Side-chain replacements in a nanobody against an Alistipes WbuC cupin protein

The target was the cupin fold metalloprotein WbuC (a cupin domain-containing protein) from Alistipes sp.

Target sequence: MHYDLRDSENDGSMRMLNAVEPGTVIPIHRHQHTSEEVVLLRGKVEEILYDDHGHLLESYLLEAGSGCVACHVPMGCFHTCKSLQTGSVIIEFKNGKYDPVLTEDILKL

Starting nanobody, numbered sequentially along the chain: QVQLVETGGGLVQPGGSLRLSCTASGFTFSDYNMTWYRQAPGKQRELVAVIFNRGGRTNYTDSVRGRFTISRDNTKNMVYLQMNSLKPEDTAVYYCNVVGISSWGQGTQVTVSS

Computed backbone of the complex, before any changes:
């Protein structure tokens, strides 16, 4: 479930709220033209970053009250998000317009 | 065009040290995470270390943690791998790489032998 916060489709600053439940499968994907900030607003999520071959680069545990509530996903970096708590909400910021994920931008493990 | 040039490999005795360098060009270096991989004869290429584009964050495969240090210099578009306490099992061709871009250099050979 997502909610678009942009002023229009031409907005050069992608901003989106996402509600993510445990068990939701988000494909491992990348954005080749934008970077992304992921900020936790409620609950608990794990943001997981991979290399192009499916090796784990890092995992960020984002949890309210933990001192870790945000992480940066660099341009071109494969990533996914896993909800660890019912009612988890994140906000995503990207430094560009909506950039649809192509087939080659999905990593299958 | 993305280019990656690895240097600094060589022959070293167990317990020794080497410093590898990688010169990168053809992309905005500071926007990307940089990695080192290695490939031993007859084995698949494996991730060794990653350095993130922000905050100096790094990560390592377990077999090199505490012995190897990855670093970068964004003003020179350089990535480094300081390799200490080398073991025969570290023998491989070492490659740097850009996360999200499929481009490989020639690599640099590291041989650890008594």
């Amino acid at each position: 479930m997502h909610y678009d916060l942009r002023d229009s489709e031409n907005d050069g600053s992608m901003r989106m709220l996402n509600a993510v439940e445990p068990g939701t499968v988000i494909p491992i994907h990348r954005h080749q033209h934008t970077s992304e900030e992921v900020v936790l607003l409620r609950g608990k999520v794990e943001e997981i970053l991979y290399d192009d071959h499916g090796h784990l680069l890092e995992s960020y545990l984002l949890e309210a009250g933990s001192g870790c509530v945000a992480c940066h996903v660099p341009m071109g970096c494969f990533h996914t998000c896993k909800s660890l708590q019912t009612g988890s909400v994140i906000i995503e910021f990207k430094n560009g317009k909506y950039d649809p994920v192509l087939t080659e931008d999905i990593l299958k493990l | 065009q993305v280019q990656l040039v690895e240097t600094g490999g060589g022959l070293v005795q167990p317990g020794g040290s080497l410093r590898l360098s990688c010169t990168a060009s053809g992309f905005t270096f500071s926007d990307y995470n940089m990695t080192w991989y290695r490939q031993a004869p007859g084995k698949q290429r494996e991730l060794v270390a990653v350095i993130f584009n922000r905050g100096g964050r790094t990560n390592y495969t377990d077999s090199v943690r505490g012995r190897f240090t990855i670093s970068r210099d964004n003003t020179k578009n350089m990535v480094y791998l300081q390799m200490n306490s080398l073991k025969p099992e570290d023998t491989a061709v070492y490659y740097c790489n850009v996360v999200g871009i499929s481009s490989w250099g020639q690599g640099t050979q590291v041989t650890v032998s008594s």

All structures and changes in binding described here were predicted by computation, and none was confirmed by measurement.

For the N53S variant, the predicted strength of binding shrank sharply. In the starting design, N53 in the binder's CDR2 rested against P74 of the target, whereas the serine variant could not be placed on the target with confidence. Serine is also polar but is shorter, and it may have been unable to cover the proline ring. The starting design remained the running best.

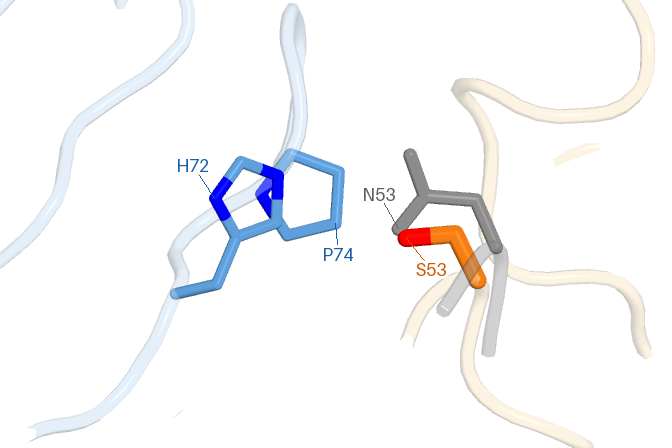
N53S near target H72 and P74, with the old side chain in gray, the new one in orange and target residues in blue. These views use one predicted model apiece and draw its polar contacts as dashes; some don't hold up in repeat predictions, and the text doesn't count them.

There was reason to expect that D31T made binding to the target weaker. Both aspartate and threonine at this CDR1 position only grazed target P74 and M75, so the contacts did not explain the loss. Removing the negative charge was evidently not enough to help, and the replacement was dropped.

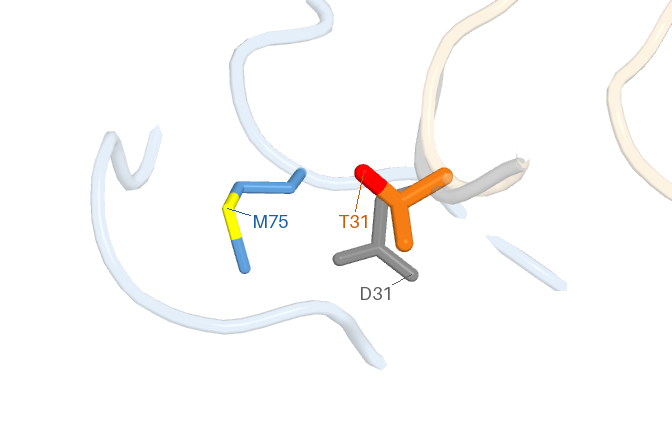
D31T beside target M75.

The N33D variant of the binder was predicted to lose much of its affinity. N33 in CDR1 lay against target P74, and with aspartate no reliable complex emerged. The two side chains are nearly the same size, which suggests that the difficulty lay in putting a charge, costly to strip of water, against a nonpolar ring. The variant was set aside.

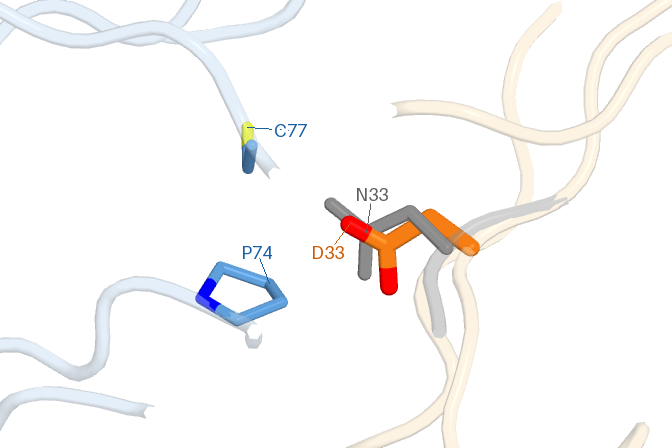
N33D with target P74 and C77.

For the F52Y variant, the computed binding affinity declined steeply. F52 in CDR2 had nestled against target L49, L57 and E58, but the variant had no well-defined binding position. Tyrosine adds only a hydroxyl group, which may have lacked room or a polar partner beside the two leucines. Phenylalanine was kept.

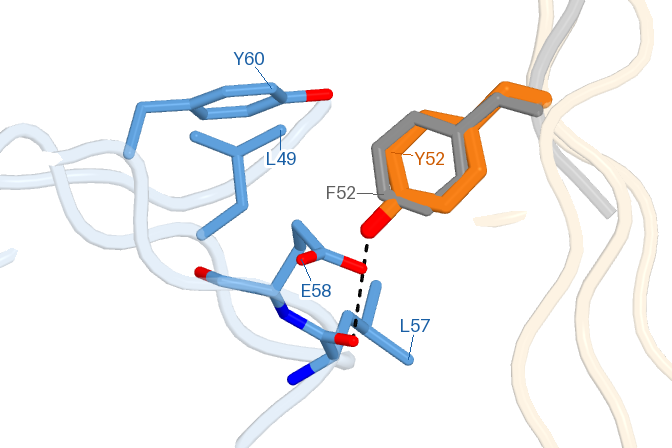
F52Y among target L49, L57, E58 and Y60.

Judged against the running best, the D31L variant's modelled hold on the target was firmer. Where aspartate had only brushed target P74 and M75, leucine settled against M75. A nonpolar side chain long enough to reach the methionine probably turned a marginal contact into a useful one, which the shorter threonine had not done. D31L was carried forward in the new running best.

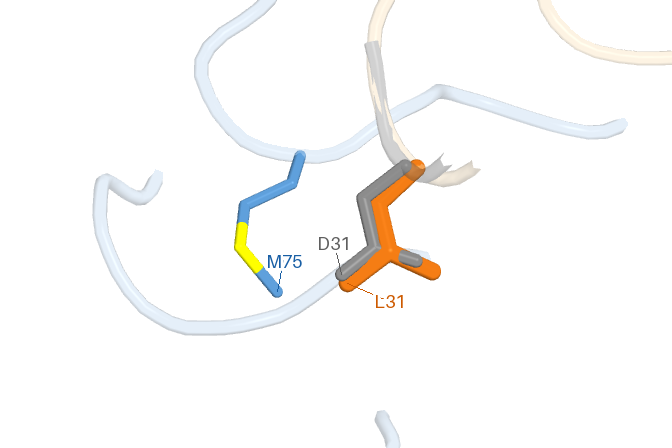
D31L beside target M75.

G100A left the nanobody a much weaker binder in the prediction. G100 in CDR3 had formed hydrogen bonds through its backbone with target R30 and D52, and the alanine variant could not be positioned reliably. Glycine permits close approach and unusual backbone angles, and even a methyl group may have interfered with either. The replacement was not retained.

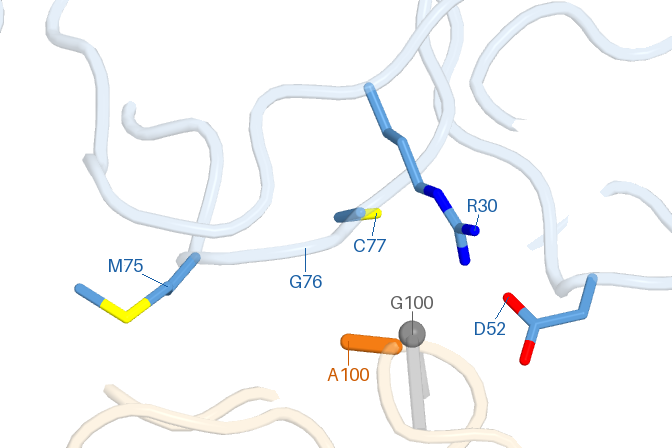
G100A, laid onto the earlier design's pose, with target R30, D52, M75, G76 and C77.

For the F52E variant, the computed strength of binding shrank greatly. The phenyl ring had lain against target L49, L57 and E58, and no dependable arrangement was found with glutamate in its place. The replacement presumably took nonpolar surface away from the leucines while bringing a negative charge near that of E58. The running best was unchanged.

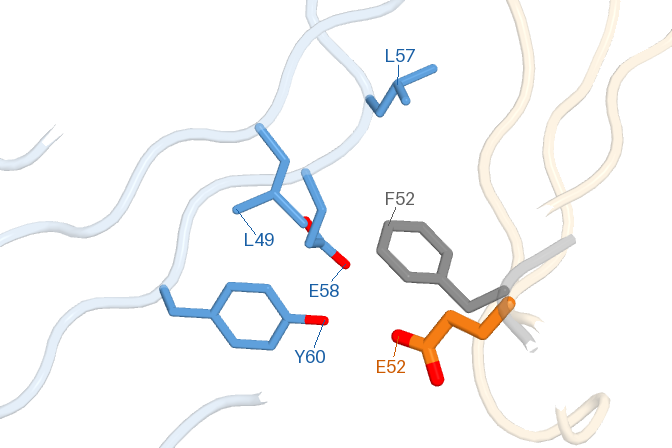
F52E, laid onto the earlier design's pose, with target L49, L57, E58 and Y60.

There was reason to expect that V99M made binding to the target far weaker. V99 in CDR3 fitted against target L57 and C77, while the methionine variant's placement was uncertain. Since both residues are nonpolar, shape was the likelier cause: a space suited to compact, branched valine may not accommodate a longer chain. Valine stayed.

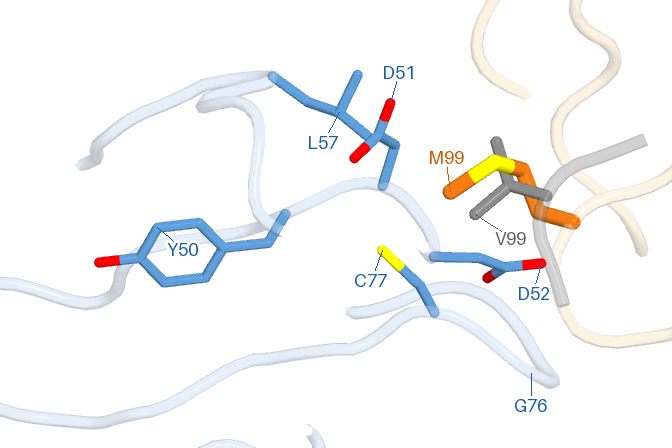
V99M with target L57, C77 and surrounding residues.

The R54Y variant of the binder suffered a large loss of predicted affinity. In the running best, R54 in CDR2 formed a salt bridge with target E37 and lay against target H72, to which it also made a hydrogen bond. Tyrosine yielded no trustworthy complex. It could not supply the positive charge, and its rigid ring may have fitted poorly where the flexible arginine had been. The variant was discarded.

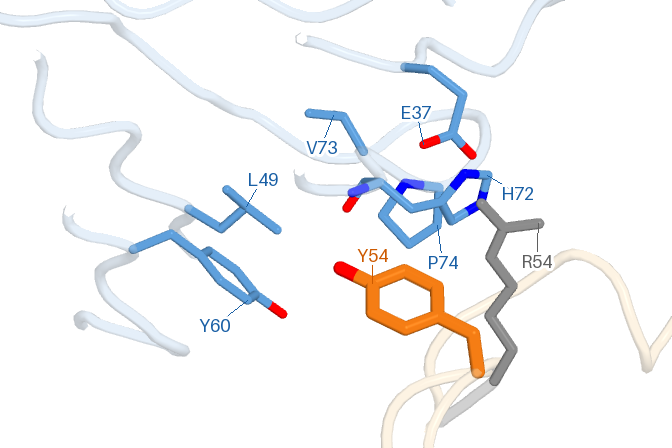
R54Y, laid onto the earlier design's pose, with target E37, H72 and their neighbours.

For the Y32Q variant, the modelled binding affinity declined markedly. The binder's Y32, in CDR1, had leaned on target M75, and with glutamine the binding position became unclear. Aromatic rings associate favorably with the sulfur-containing side chain of methionine, and a flexible polar amide was probably a poor substitute. Y32 was retained.

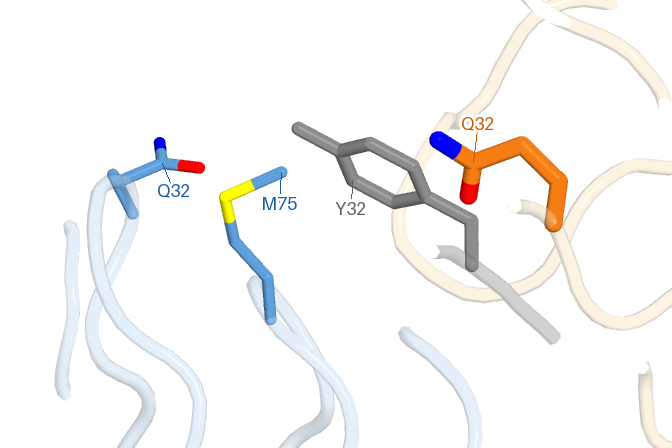
Binder replacement Y32Q near target Q32 and M75.

Judged against the running best, the F52W variant's predicted hold on the target was far looser. Phenylalanine's contacts with target L49, L57 and E58 gave way to an uncertain complex, although tryptophan is also aromatic and largely nonpolar. Together with the tyrosine and glutamate results, this suggested a site closely matched to a plain phenyl ring in both size and polarity. F52 again stayed.

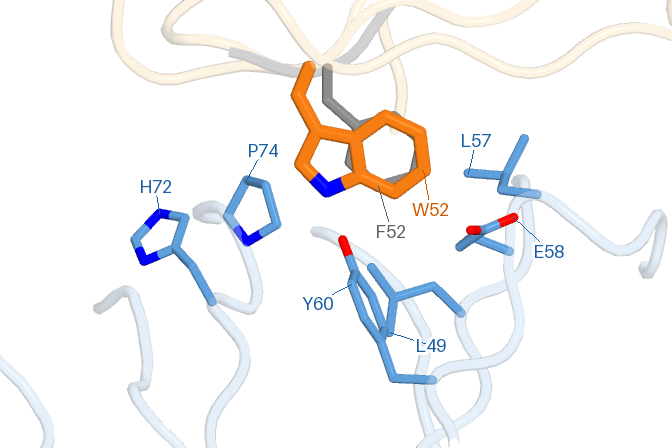
F52W among target L49, L57, E58, Y60, H72 and P74.

R54M was predicted to leave the nanobody a weaker binder. Methionine preserved the close contact with target H72 but gave up the hydrogen bond to it and the salt bridge with target E37. The loss was smaller than with tyrosine, so a long, flexible chain appeared to do part of arginine's work, with the charged tip supplying the rest. Arginine was kept.

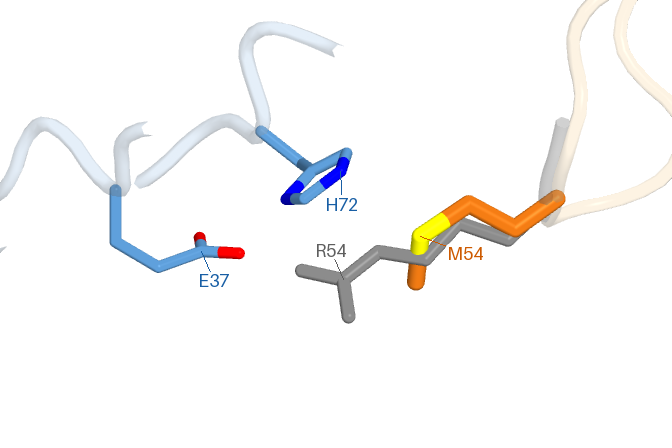
R54M with target E37 and H72.

For the N33D variant, this time made on the design carrying D31L, the expected strength of binding again shrank sharply. Asparagine had still rested on target P74, and aspartate once more gave no convincing complex. The nearby leucine did not compensate for what appeared to be a poorly tolerated charge, and the running best stood.

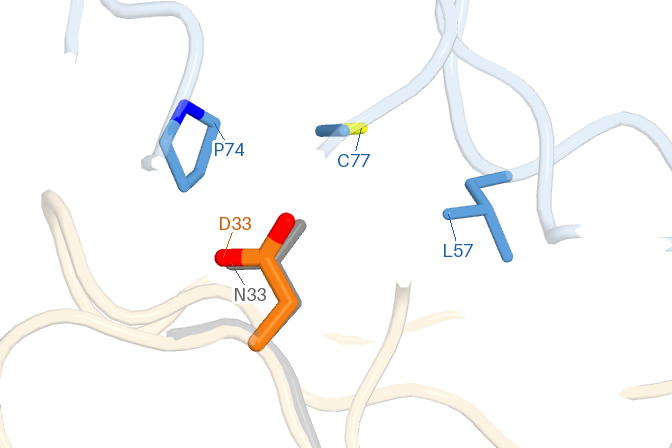
N33D, laid onto the earlier design's pose, with target L57, P74 and C77.

There was reason to expect that Y32N made binding to the target much weaker. Without the tyrosine ring that had met target M75, the binder could not be placed with any certainty. Asparagine carries the same amide as glutamine on a shorter stem, and it likely offered the methionine too little nonpolar surface. It was not adopted.

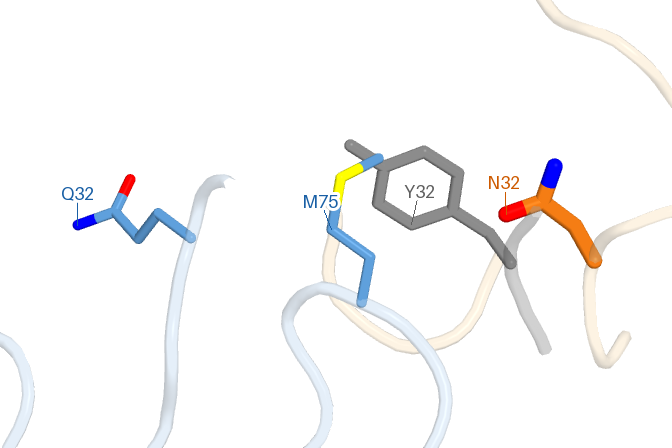
Binder replacement Y32N near target Q32 and M75.

The Y32L variant of the binder lost a great deal of computed affinity. Tyrosine's contact with target M75 was again exchanged for a poorly defined complex, even though leucine had suited the same methionine from binder position 31. Nonpolar character alone thus seemed insufficient at position 32, where all three replacements pointed to a need for tyrosine's flat ring or its reach. Tyrosine remained.

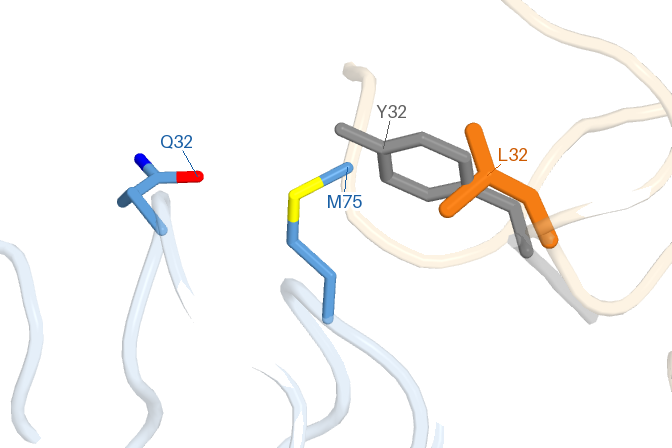
Binder replacement Y32L near target Q32 and M75.

For the N33A variant, the predicted binding affinity improved greatly. Alanine lay against target P74 as asparagine had, and the new contacts appeared elsewhere. Binder L31 gained a backbone-to-backbone hydrogen bond with target M75, binder F52 came into contact with target P74, and the backbone of binder I101 formed a hydrogen bond with target D52. A small nonpolar side chain probably suited the proline better than either asparagine or aspartate and allowed all three loops to settle closer. N33A joined D31L in the running best.

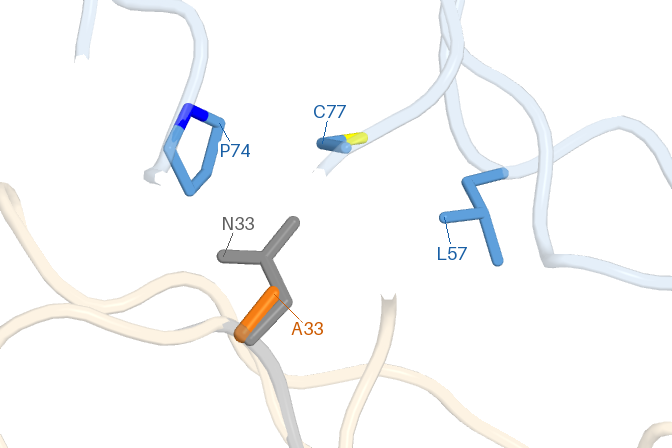
N33A with target L57, P74 and C77.

Judged against the running best, the L31F variant's modelled hold on the target was neither clearly firmer nor clearly looser. Phenylalanine reproduced both the side-chain contact and the backbone hydrogen bond with target M75. Leucine apparently already provided as much nonpolar surface as this contact could use, and it was kept.

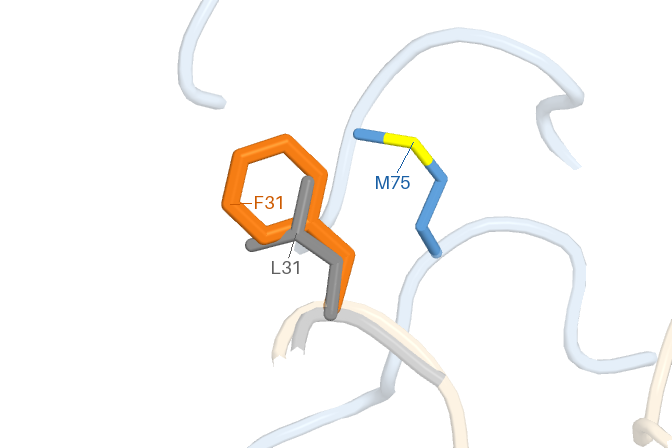
L31F beside target M75.

S102G left the nanobody about an equally good binder in the prediction. S102 in CDR3 had only skimmed target D52, and glycine made no consistent contact with the target. The serine side chain therefore seemed to contribute little at this edge of the interface. The replacement was not carried forward.

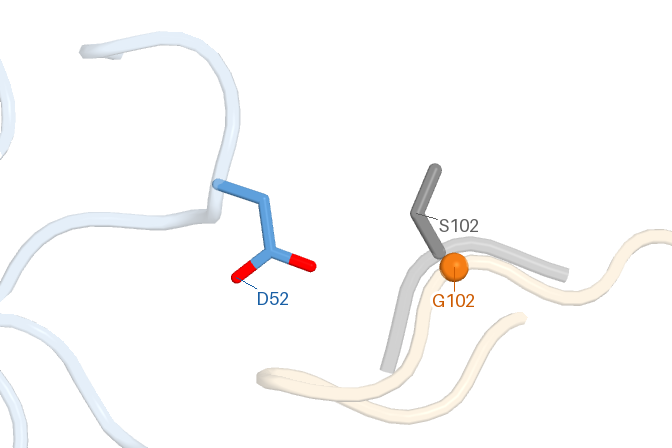
S102G near target D52.

The best design overall was D31L/N33A, which was predicted to bind far better than the starting nanobody and had a confidently modelled interface.

Final sequence: QVQLVETGGGLVQPGGSLRLSCTASGFTFSLYAMTWYRQAPGKQRELVAVIFNRGGRTNYTDSVRGRFTISRDNTKNMVYLQMNSLKPEDTAVYYCNVVGISSWGQGTQVTVSS

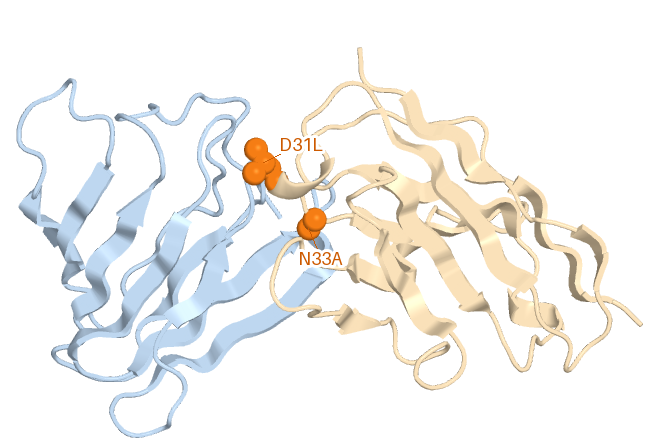
The final complex, with the target in pale blue, the binder in pale orange and the D31L/N33A side chains as orange spheres.

Taken together, the predictions favored a binder that met target P74 and M75 with closely fitting, largely nonpolar side chains in CDR1: leucine or phenylalanine at position 31, tyrosine at 32 and a small alanine at 33. In CDR2 they favored phenylalanine at 52 against target L49, L57, E58 and P74, asparagine at 53 against target P74, and arginine at 54 to pair with target E37 and lie along H72. In CDR3 they favored compact valine at 99 against target L57 and C77, and glycine at 100, whose backbone bonded to target R30 and D52. Binder Y37, L47, V50, R57, N59 and I101 also contacted the target but were never varied, so their preferences remained unknown.

The predictions argued against a negative charge at binder position 33 or 52, against enlarging 52, 99 or 100, and against giving up the ring at 32 or the positive charge at 54. Threonine at 31 and serine at 53 were also unfavorable, while position 102 accepted serine or glycine about equally. Even conservative replacements were costly at established contacts, and the predicted gains came from extending a nonpolar side chain toward target M75 and trimming a polar one beside target P74.